Engineer: The target is the ribosomal processing cysteine protease Prp from Spirochaetota: MITVMFNVYANGLLNTITISGHAEFDKKGKDIVCAAVSVLIQTFYMTLKQLDGLIVNLIDDKVFSVTIENDFKNYTETLYGICSFLLTGIYLLKKNYPDYIKIINKGVNNGTS

The starting antibody Fv, with its heavy (HC) and light (LC) chains each numbered sequentially, is: VH: EVQLVESGGGLVQPGGSLRLSCAASGFIIGIRLIHWVRQAPGKGLEWVASINVYARTISYADSVKGRFTISADTSKNTAYLQMNSLRAEDTAVYYCARVSPEGPGASLDYWGQGTLVTVSS VL: DIQMTQSPSSLSASVGDRVTITCRASQSIGNYLAWYQQKPGKAPKLLIYSASSLQSGVPSRFSGSRSGTDFTLTISSLQPEDFATYYCQQSYGSSVGGITFGQGTKVEIK

Here is the predicted structure of the unmutated complex.
């Protein structure tokens, strides 16, 4: 079971997304569910890092966690697109592999300037 | 140009139902937050509900929870408020509003002109 | 729930006056506060977001400030078009992402 946990700012932009666990859909190296989640979250992180001046924090340990700090600079419109793409992909994977992905939507959980 | 146009208000008896629509143009509702805010005659503003379509987050005020349902149809760029079990205290002008992209908060930068809902015998 | 207590409920003022409206939050909300102007028969208009940031197209005579849980909207020199009702609104949020408005302040011509 892969767990995807996230929360958002009051404006709807993603604050933190955390990926943990394993889908166990197939063997290690052949698990297409794990591969799909991995590509989505790593591409998301790499795309954010292209936005000069945006503060993005990565934890890559037992979990994979990406946090966007609340100083969005002038990237807010771009971030809506990137966050929407990511979450659409995650929910599509949940729809197609409901027994292998758990989504925990923490909702709005503050962010201070 | 960003615009929001509410429709579907009218006169209804207590216990009745209405569906309000919020037609958006100049932005994509599928990637923004929409709020419904109401104002009883001569009274202040009261938040009713919100939807974030892509994050699949929906919230309701306690006063409407279980009776009202917010939804969206992204193909029509339109949000809806289904109002059931209406009471006299639901009489208000209903606004839909967009959350501003500026800052991490939920300030409301564009509002519709509102649609009147009157609940009386 | 976060309660917003707005004062005064009404005031009378003359053109050219400095007007101050306050809003107190029942708990810390950081800078997650907005101010709105509403004229009779019209939708509210956003004036200030993030406690002190001026919305595009809003005249510079409007300003917002914060001291702890106390927030202030100031109109430095009241103009005829500024007679309206003003609302504060918090968006620090709740577990369900709700927002809360103050009860409003009506600014009338003396």
């Amino acid at each position: 079971m892969i767990t995807v946990m996230f929360n958002v700012y009051a404006n709807g932009l993603l604050n933190t997304i955390t990926i943990s666990g394993h889908a166990e859909f197939d063997k290690k190296g052949k698990d297409i569910v794990c591969a799909a989640v991995s590509v989505l979250i790593q591409t998301f992180y790499m795309t954010l890092k292209q936005l000069d001046g945006l503060i993005v924090n990565l934890i890559d340990d037992k979990v994979f966690s990406v946090t966007i700090e609340n100083d969005f600079k002038n990237y807010t419109e771009t971030l809506y697109g990137i966050c929407s793409f990511l979450l659409t992909g995650i929910y599509l994977l949940k729809k197609n592999y409901p027994d292998y992905i758990k989504i925990i939507n923490k909702g709005v959980n503050n962010g201070t300037s | 140009e960003v615009q929001l146009v509410e429709s579907g208000g009218g006169l209804v008896q207590p216990g009745g139902s209405l569906r309000l629509s919020c037609a958006a143009s100049g932005f994509i509702i599928g990637i923004r937050l929409i709020h419904w805010v109401r104002q009883a005659p001569g009274k202040g503003l009261e938040w009713v509900a919100s939807i974030n379509v892509y994050a699949r987050t929906i919230s309701y005020a306690d006063s409407v929870k279980g009776r009202f349902t917010i939804s969206a149809d992204t193909s029509k760029n339109t949000a809806y408020l289904q109002m059931n079990s209406l009471r006299a205290e639901d009489t208000a002008v209903y606004y839909c509003a967009r959350v501003s992209p500026e800052g991490p908060g939920a300030s409301l930068d564009y509002w519709g002109q509102g649609t009147l809902v009157t609940v009386s015998s | 729930d976060i309660q917003m207590t707005q004062s005064p409920s009404s005031l009378s003022a003359s053109v050219g006056d400095r007007v101050t409206i306050t809003c107190r939050a029942s708990q810390s909300i950081g800078n997650y506060l907005a101010w709105y102007q509403q004229k009779p028969g019209k939708a509210p208009k956003l004036l200030i977001y993030s406690a002190s940031s001026l919305q595009s197209g809003v005249p510079s005579r409007f300003s917002g400030s914060r001291s702890g849980t106390d927030f202030t909207l100031t109109i430095s020199s009241l103009q005829p078009e500024d007679f309206a009702t003003y609302y504060c609104q918090q968006s620090y949020g709740s577990s369900v992402g709700g927002i809360t408005f103050g009860q409003g302040t009506k600014v009338e011509i003396k």

Analyst: Every structure and binding outcome here is a computer prediction, not a measurement.

Engineer: What does the first trial, HC V99->D in CDR-H3, do?

Analyst: It is predicted to destabilize the complex severely. HC V99 rests against target N11, and with aspartate the antibody has no reliable placement on the target. Burying a charge where a small hydrophobic group sat may be costly, though that is only an inference.

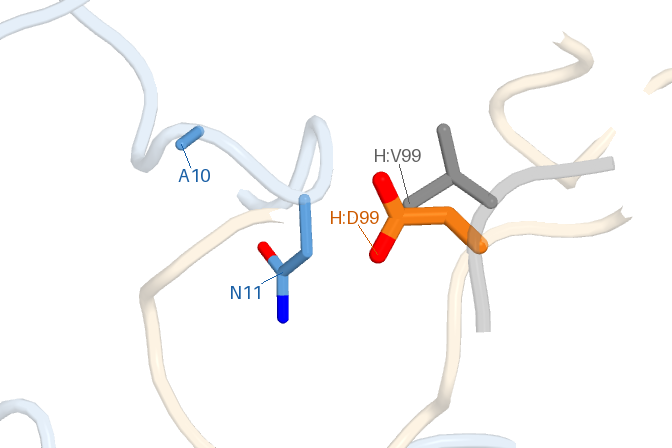
HC V99->D near target A10 and N11, with the old side chain in gray, the new one in orange and target residues in blue. Here and below, any dashes link polar atoms that lie close in one sampled model; the discussion ignores those that don't recur across predictions.

Engineer: What about HC V99->Y together with HC A106->W?

Analyst: The pair scores far below the running best, still the starting design. These small CDR-H3 residues lie against target N11 and A10 respectively, and the variant yields no trustworthy binding arrangement. The aromatic rings may crowd that loop, but neither mutation can be blamed individually.

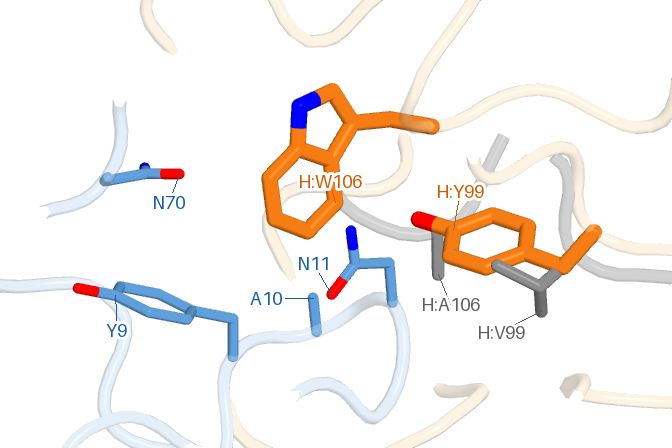
HC V99->Y and HC A106->W with target Y9, A10, N11 and N70.

Engineer: How does LC Y92->F in CDR-L3 fare?

Analyst: It scores level with the running best and is not kept. Phenylalanine leans on target N110 as tyrosine does, and adds a backbone hydrogen bond to it. The tyrosine hydroxyl appears dispensable.

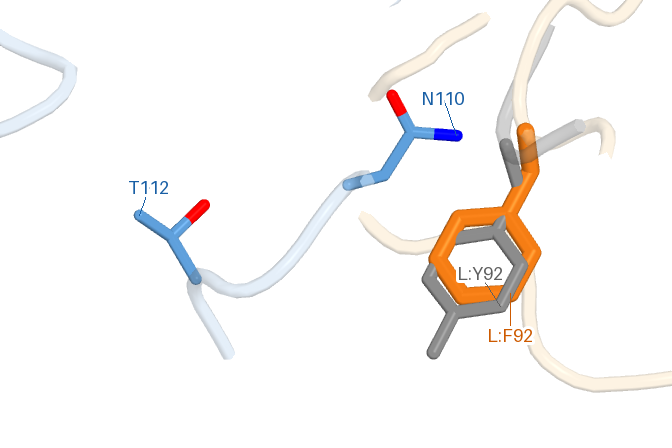
LC Y92->F beside target N110 and T112.

Engineer: And HC R32->T with LC Y32->N, one in each chain's first CDR?

Analyst: Together they are predicted to destabilize the complex. HC R32 forms a salt bridge with target E77 and lies against Y80, while LC Y32 touches target T112. Neither shorter replacement keeps a steady contact, and HC L33 also loses target G12. The missing salt bridge is a plausible cause, but this trial cannot separate the two mutations.

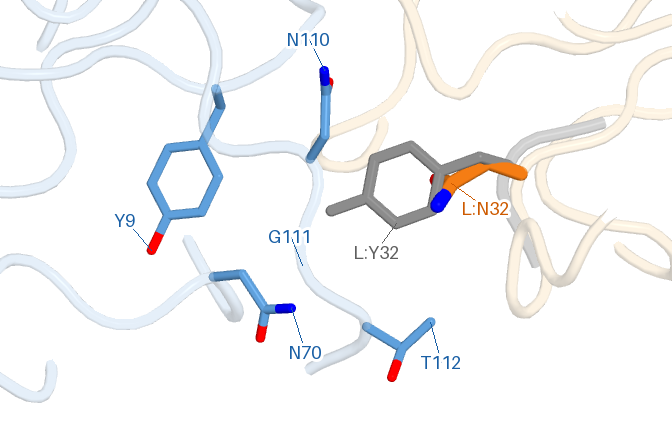
LC Y32->N with target Y9, N70, N110, G111 and T112.

Engineer: What happens with HC G105->L plus HC A106->K in CDR-H3?

Analyst: That variant falls far below the running best. HC G105 grazes target A10 and N11, and HC A106 sits against A10. After the change, no dependable pose emerges. Added bulk, the new charge or the loss of glycine's backbone freedom could each disturb the loop.

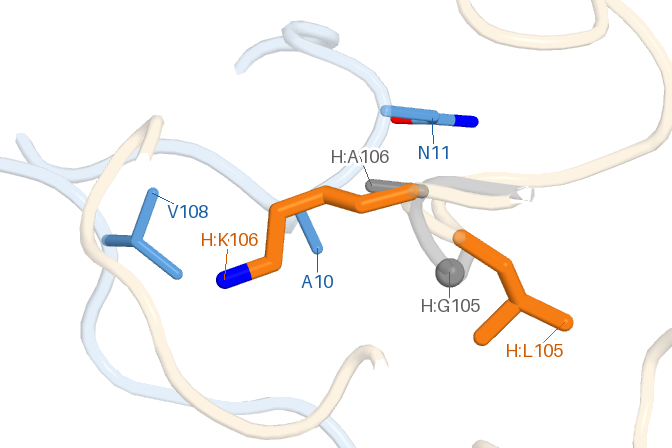
HC G105->L and HC A106->K, laid onto the earlier design's pose, with target A10, N11 and V108.

Engineer: What does HC L33->V in CDR-H1 do?

Analyst: It is predicted to stabilize the complex and becomes the running best. Leucine presses on target N11 and G12, whereas valine only brushes A10, N11 and G12. The lighter contact does not itself explain the gain, although a shorter side chain might let the neighboring loops settle more comfortably.

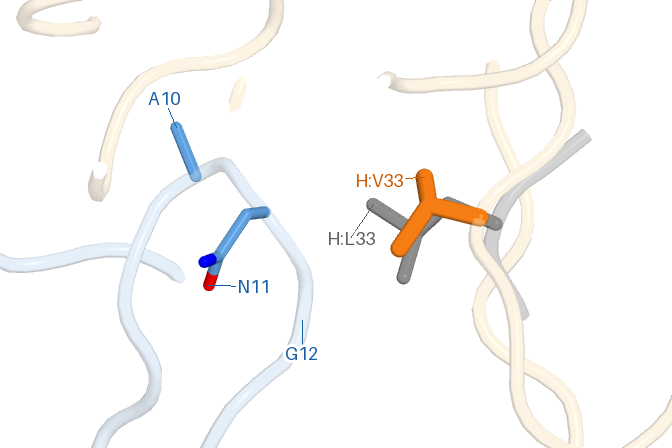
HC L33->V beside target A10, N11 and G12.

Engineer: With that valine in place, what about HC R56->K in CDR-H2?

Analyst: Predicted stability is essentially unchanged, so arginine stays. Both residues lie against target Y91 and hydrogen bond to target N105 through their backbone. Either long side chain seems able to cover the tyrosine ring.

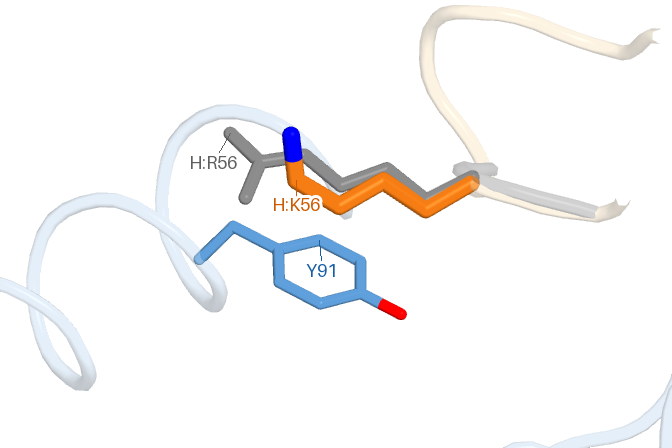
HC R56->K next to target Y91.

Engineer: And its neighbor, HC T57->V?

Analyst: This scores above the running best and is carried forward. Threonine hydrogen bonds to target N105 in the starting design, but in the design being mutated it only skims target V8, N105 and G107. Valine settles against G107, while LC Y92 loses a contact with target T112. Swapping an underused hydroxyl for a methyl group probably suits this spot, since the shape hardly changes.

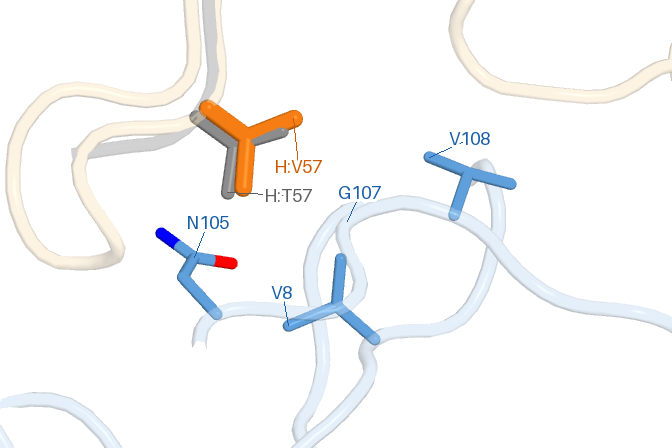
HC T57->V with target V8, N105, G107 and V108.

Engineer: How does HC S100->N in CDR-H3 compare?

Analyst: It scores about the same and is not adopted. Serine makes glancing contact with target N11 and Y80, and asparagine with N11 alone, while HC P101 gains contact with Y80. Neither polar side chain seems to contribute much.

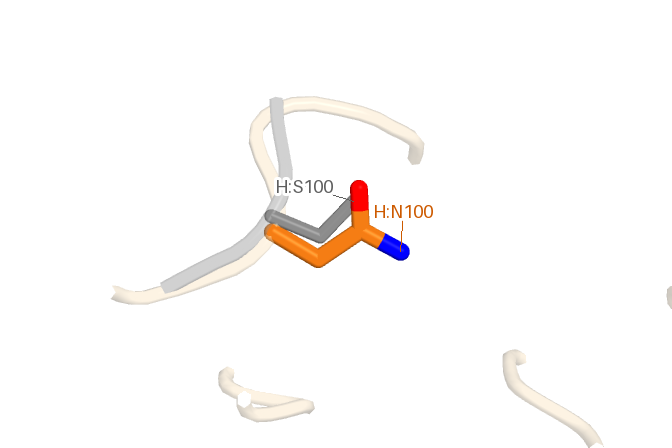
Close-up of HC S100->N, with no target residue near enough to be drawn.

Engineer: What about HC A106->I on its own?

Analyst: It is predicted to destabilize the complex. Isoleucine still touches target A10, and LC Y92 regains target T112, but the nearby part of CDR-H3 loosens. HC G103 loses its backbone hydrogen bond to target N11. HC P104 loses both its packing against target Y9 and its backbone pairing with A10. The branched side chain likely wedges the loops apart, which also fits both earlier variants that enlarge this position.

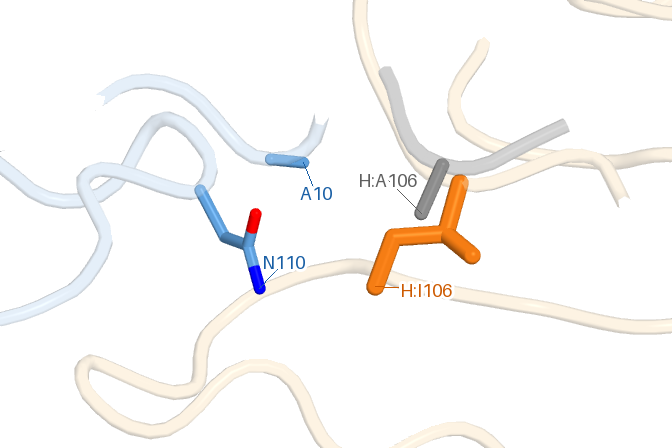
HC A106->I beside target A10 and N110.

Engineer: What comes of HC P101->F, in the same loop?

Analyst: It scores below the running best. Proline touches target T76, and phenylalanine spreads across T76, E77 and Y80 on that helix. However, HC R32 loses its salt bridge to E77, and HC I31 loses target S84. The ring appears to gain its contacts at the expense of more useful ones in CDR-H1.

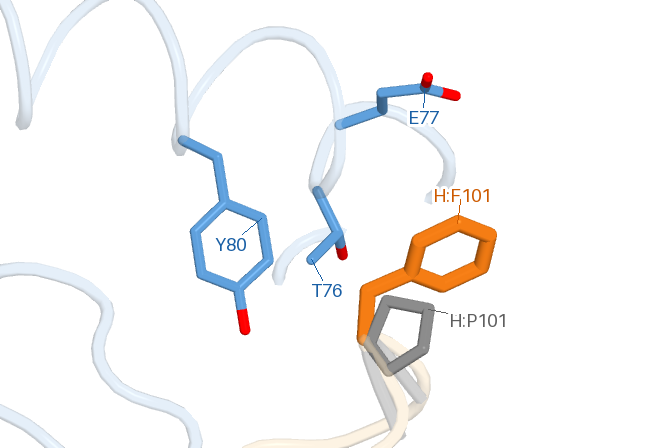
HC P101->F with target T76, E77 and Y80.

Engineer: Back on the light chain, what does LC Y92->D do?

Analyst: It leaves the complex about as stable in the prediction, so tyrosine remains. The ring's packing against target N110 gives way to a backbone hydrogen bond with that residue. Since both phenylalanine and aspartate are tolerated, this position seems undemanding.

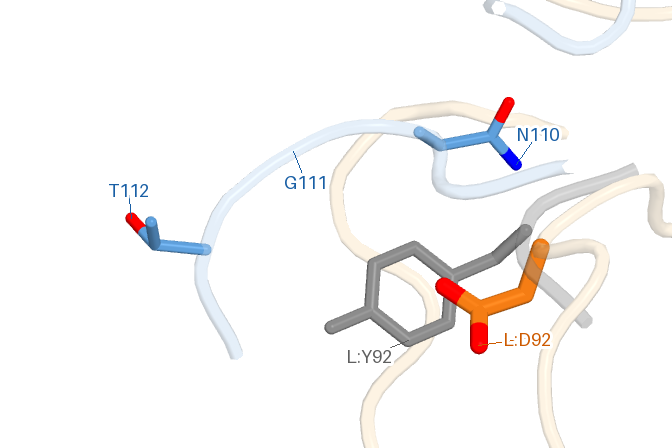
LC Y92->D near target N110, G111 and T112.

Engineer: And LC Y32->F in CDR-L1?

Analyst: That ties with the running best and is set aside. LC Y32 now lies against target N110, and phenylalanine does likewise, suggesting that the ring supplies the contact without help from the hydroxyl.

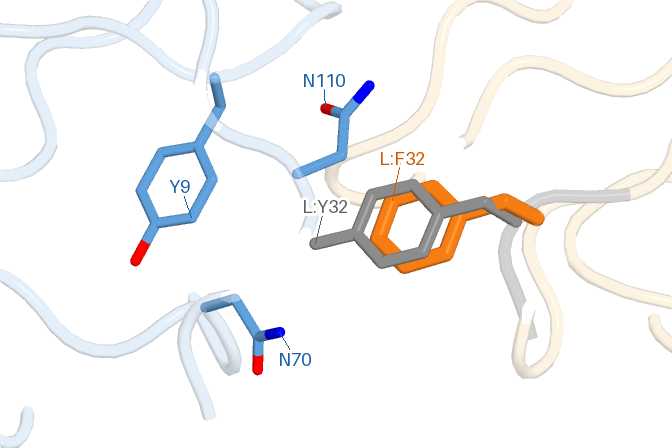
LC Y32->F with target Y9, N70 and N110.

Engineer: What is the effect of HC I31->G in CDR-H1?

Analyst: The mutation is predicted to destabilize the complex. Isoleucine nestles against target Y80 and S84, on successive turns of the helix, while glycine scarcely reaches Y80. Removing the side chain probably uncovers that surface and may also make the loop floppier.

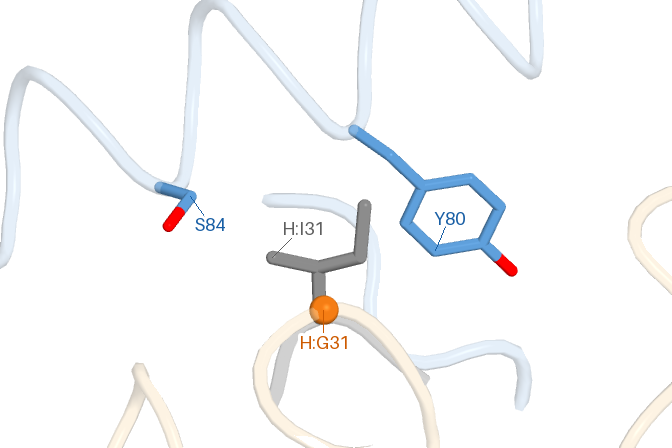
HC I31->G beside target Y80 and S84.

Engineer: What about HC N52->L in CDR-H2 combined with LC Y92->L?

Analyst: The combination scores above the running best, and both mutations are kept. HC N52 hydrogen bonds to the backbone of target G12, and leucine replaces that bond with packing against target V8 and G12. LC L92 touches target N110 just as tyrosine does, while HC A106 loses contact with target A10. The new hydrophobic contact with V8 is an attractive explanation, given how tolerant LC position 92 appears, but neither leucine is tested alone.

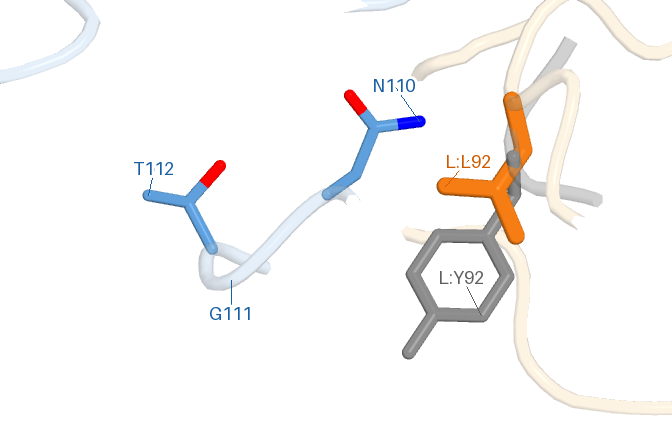
LC Y92->L beside target N110, G111 and T112.

Engineer: How does LC S91->A in CDR-L3 fare?

Analyst: It makes no real difference to predicted stability and is not kept. Serine just grazes target A10, and alanine grazes A10 and N110. The hydroxyl seems to do little here.

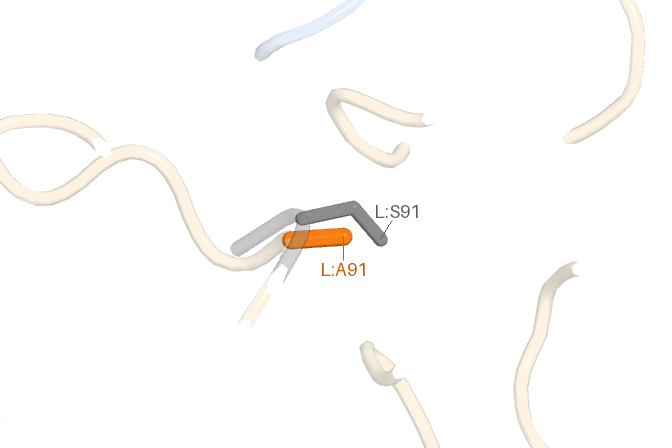
Close-up of LC S91->A, with no target residue within drawing range.

Engineer: Which design is best overall?

Analyst: The one carrying HC L33->V, HC N52->L, HC T57->V and LC Y92->L. It scores far above the starting design, and its interface is predicted with confidence.

Its sequence is: VH: EVQLVESGGGLVQPGGSLRLSCAASGFIIGIRVIHWVRQAPGKGLEWVASILVYARVISYADSVKGRFTISADTSKNTAYLQMNSLRAEDTAVYYCARVSPEGPGASLDYWGQGTLVTVSS VL: DIQMTQSPSSLSASVGDRVTITCRASQSIGNYLAWYQQKPGKAPKLLIYSASSLQSGVPSRFSGSRSGTDFTLTISSLQPEDFATYYCQQSLGSSVGGITFGQGTKVEIK

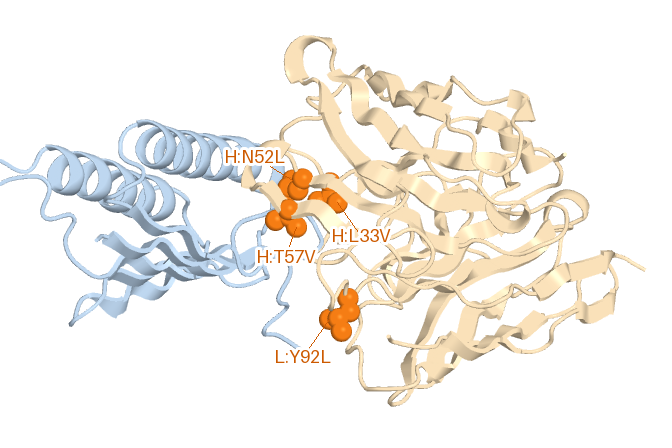
The whole final complex, with the target in pale blue, the binder in pale orange and side chains that differ from the start as orange spheres.

Engineer: So what does this target want from a binder?

Analyst: The predictions favor a compact CDR-H3 fitted closely to the target's Y9 to N11 loop. HC G103 and HC P104 make backbone hydrogen bonds there, and the proline also lies against target Y9, N70 and F72. Small, uncharged residues are favored around them: valine at HC 99, alanine at HC 106 and probably glycine at HC 105.

Along the target's helix, they favor a hydrophobic HC I31 against Y80 and an intact salt bridge from HC R32 to E77. HC Y54 covers target C83, S84 and L87 and hydrogen bonds to the G12 backbone, though no trial varies it. Arginine or lysine at HC 56 serves against target Y91.

The predicted gains come with modest aliphatic side chains: valine at HC 33 by target N11, valine at HC 57 by target G107, and probably leucine at HC 52 by target V8 and G12. The light chain's contact with target N110 is more forgiving, especially at LC 92.

The predictions argue against aspartate at HC 99, extra bulk at HC 101 or HC 106, and stripping the side chain from HC 31. They favor preserving the backbone hydrogen bonds of CDR-H3 and the salt bridge over adding contacts that displace them.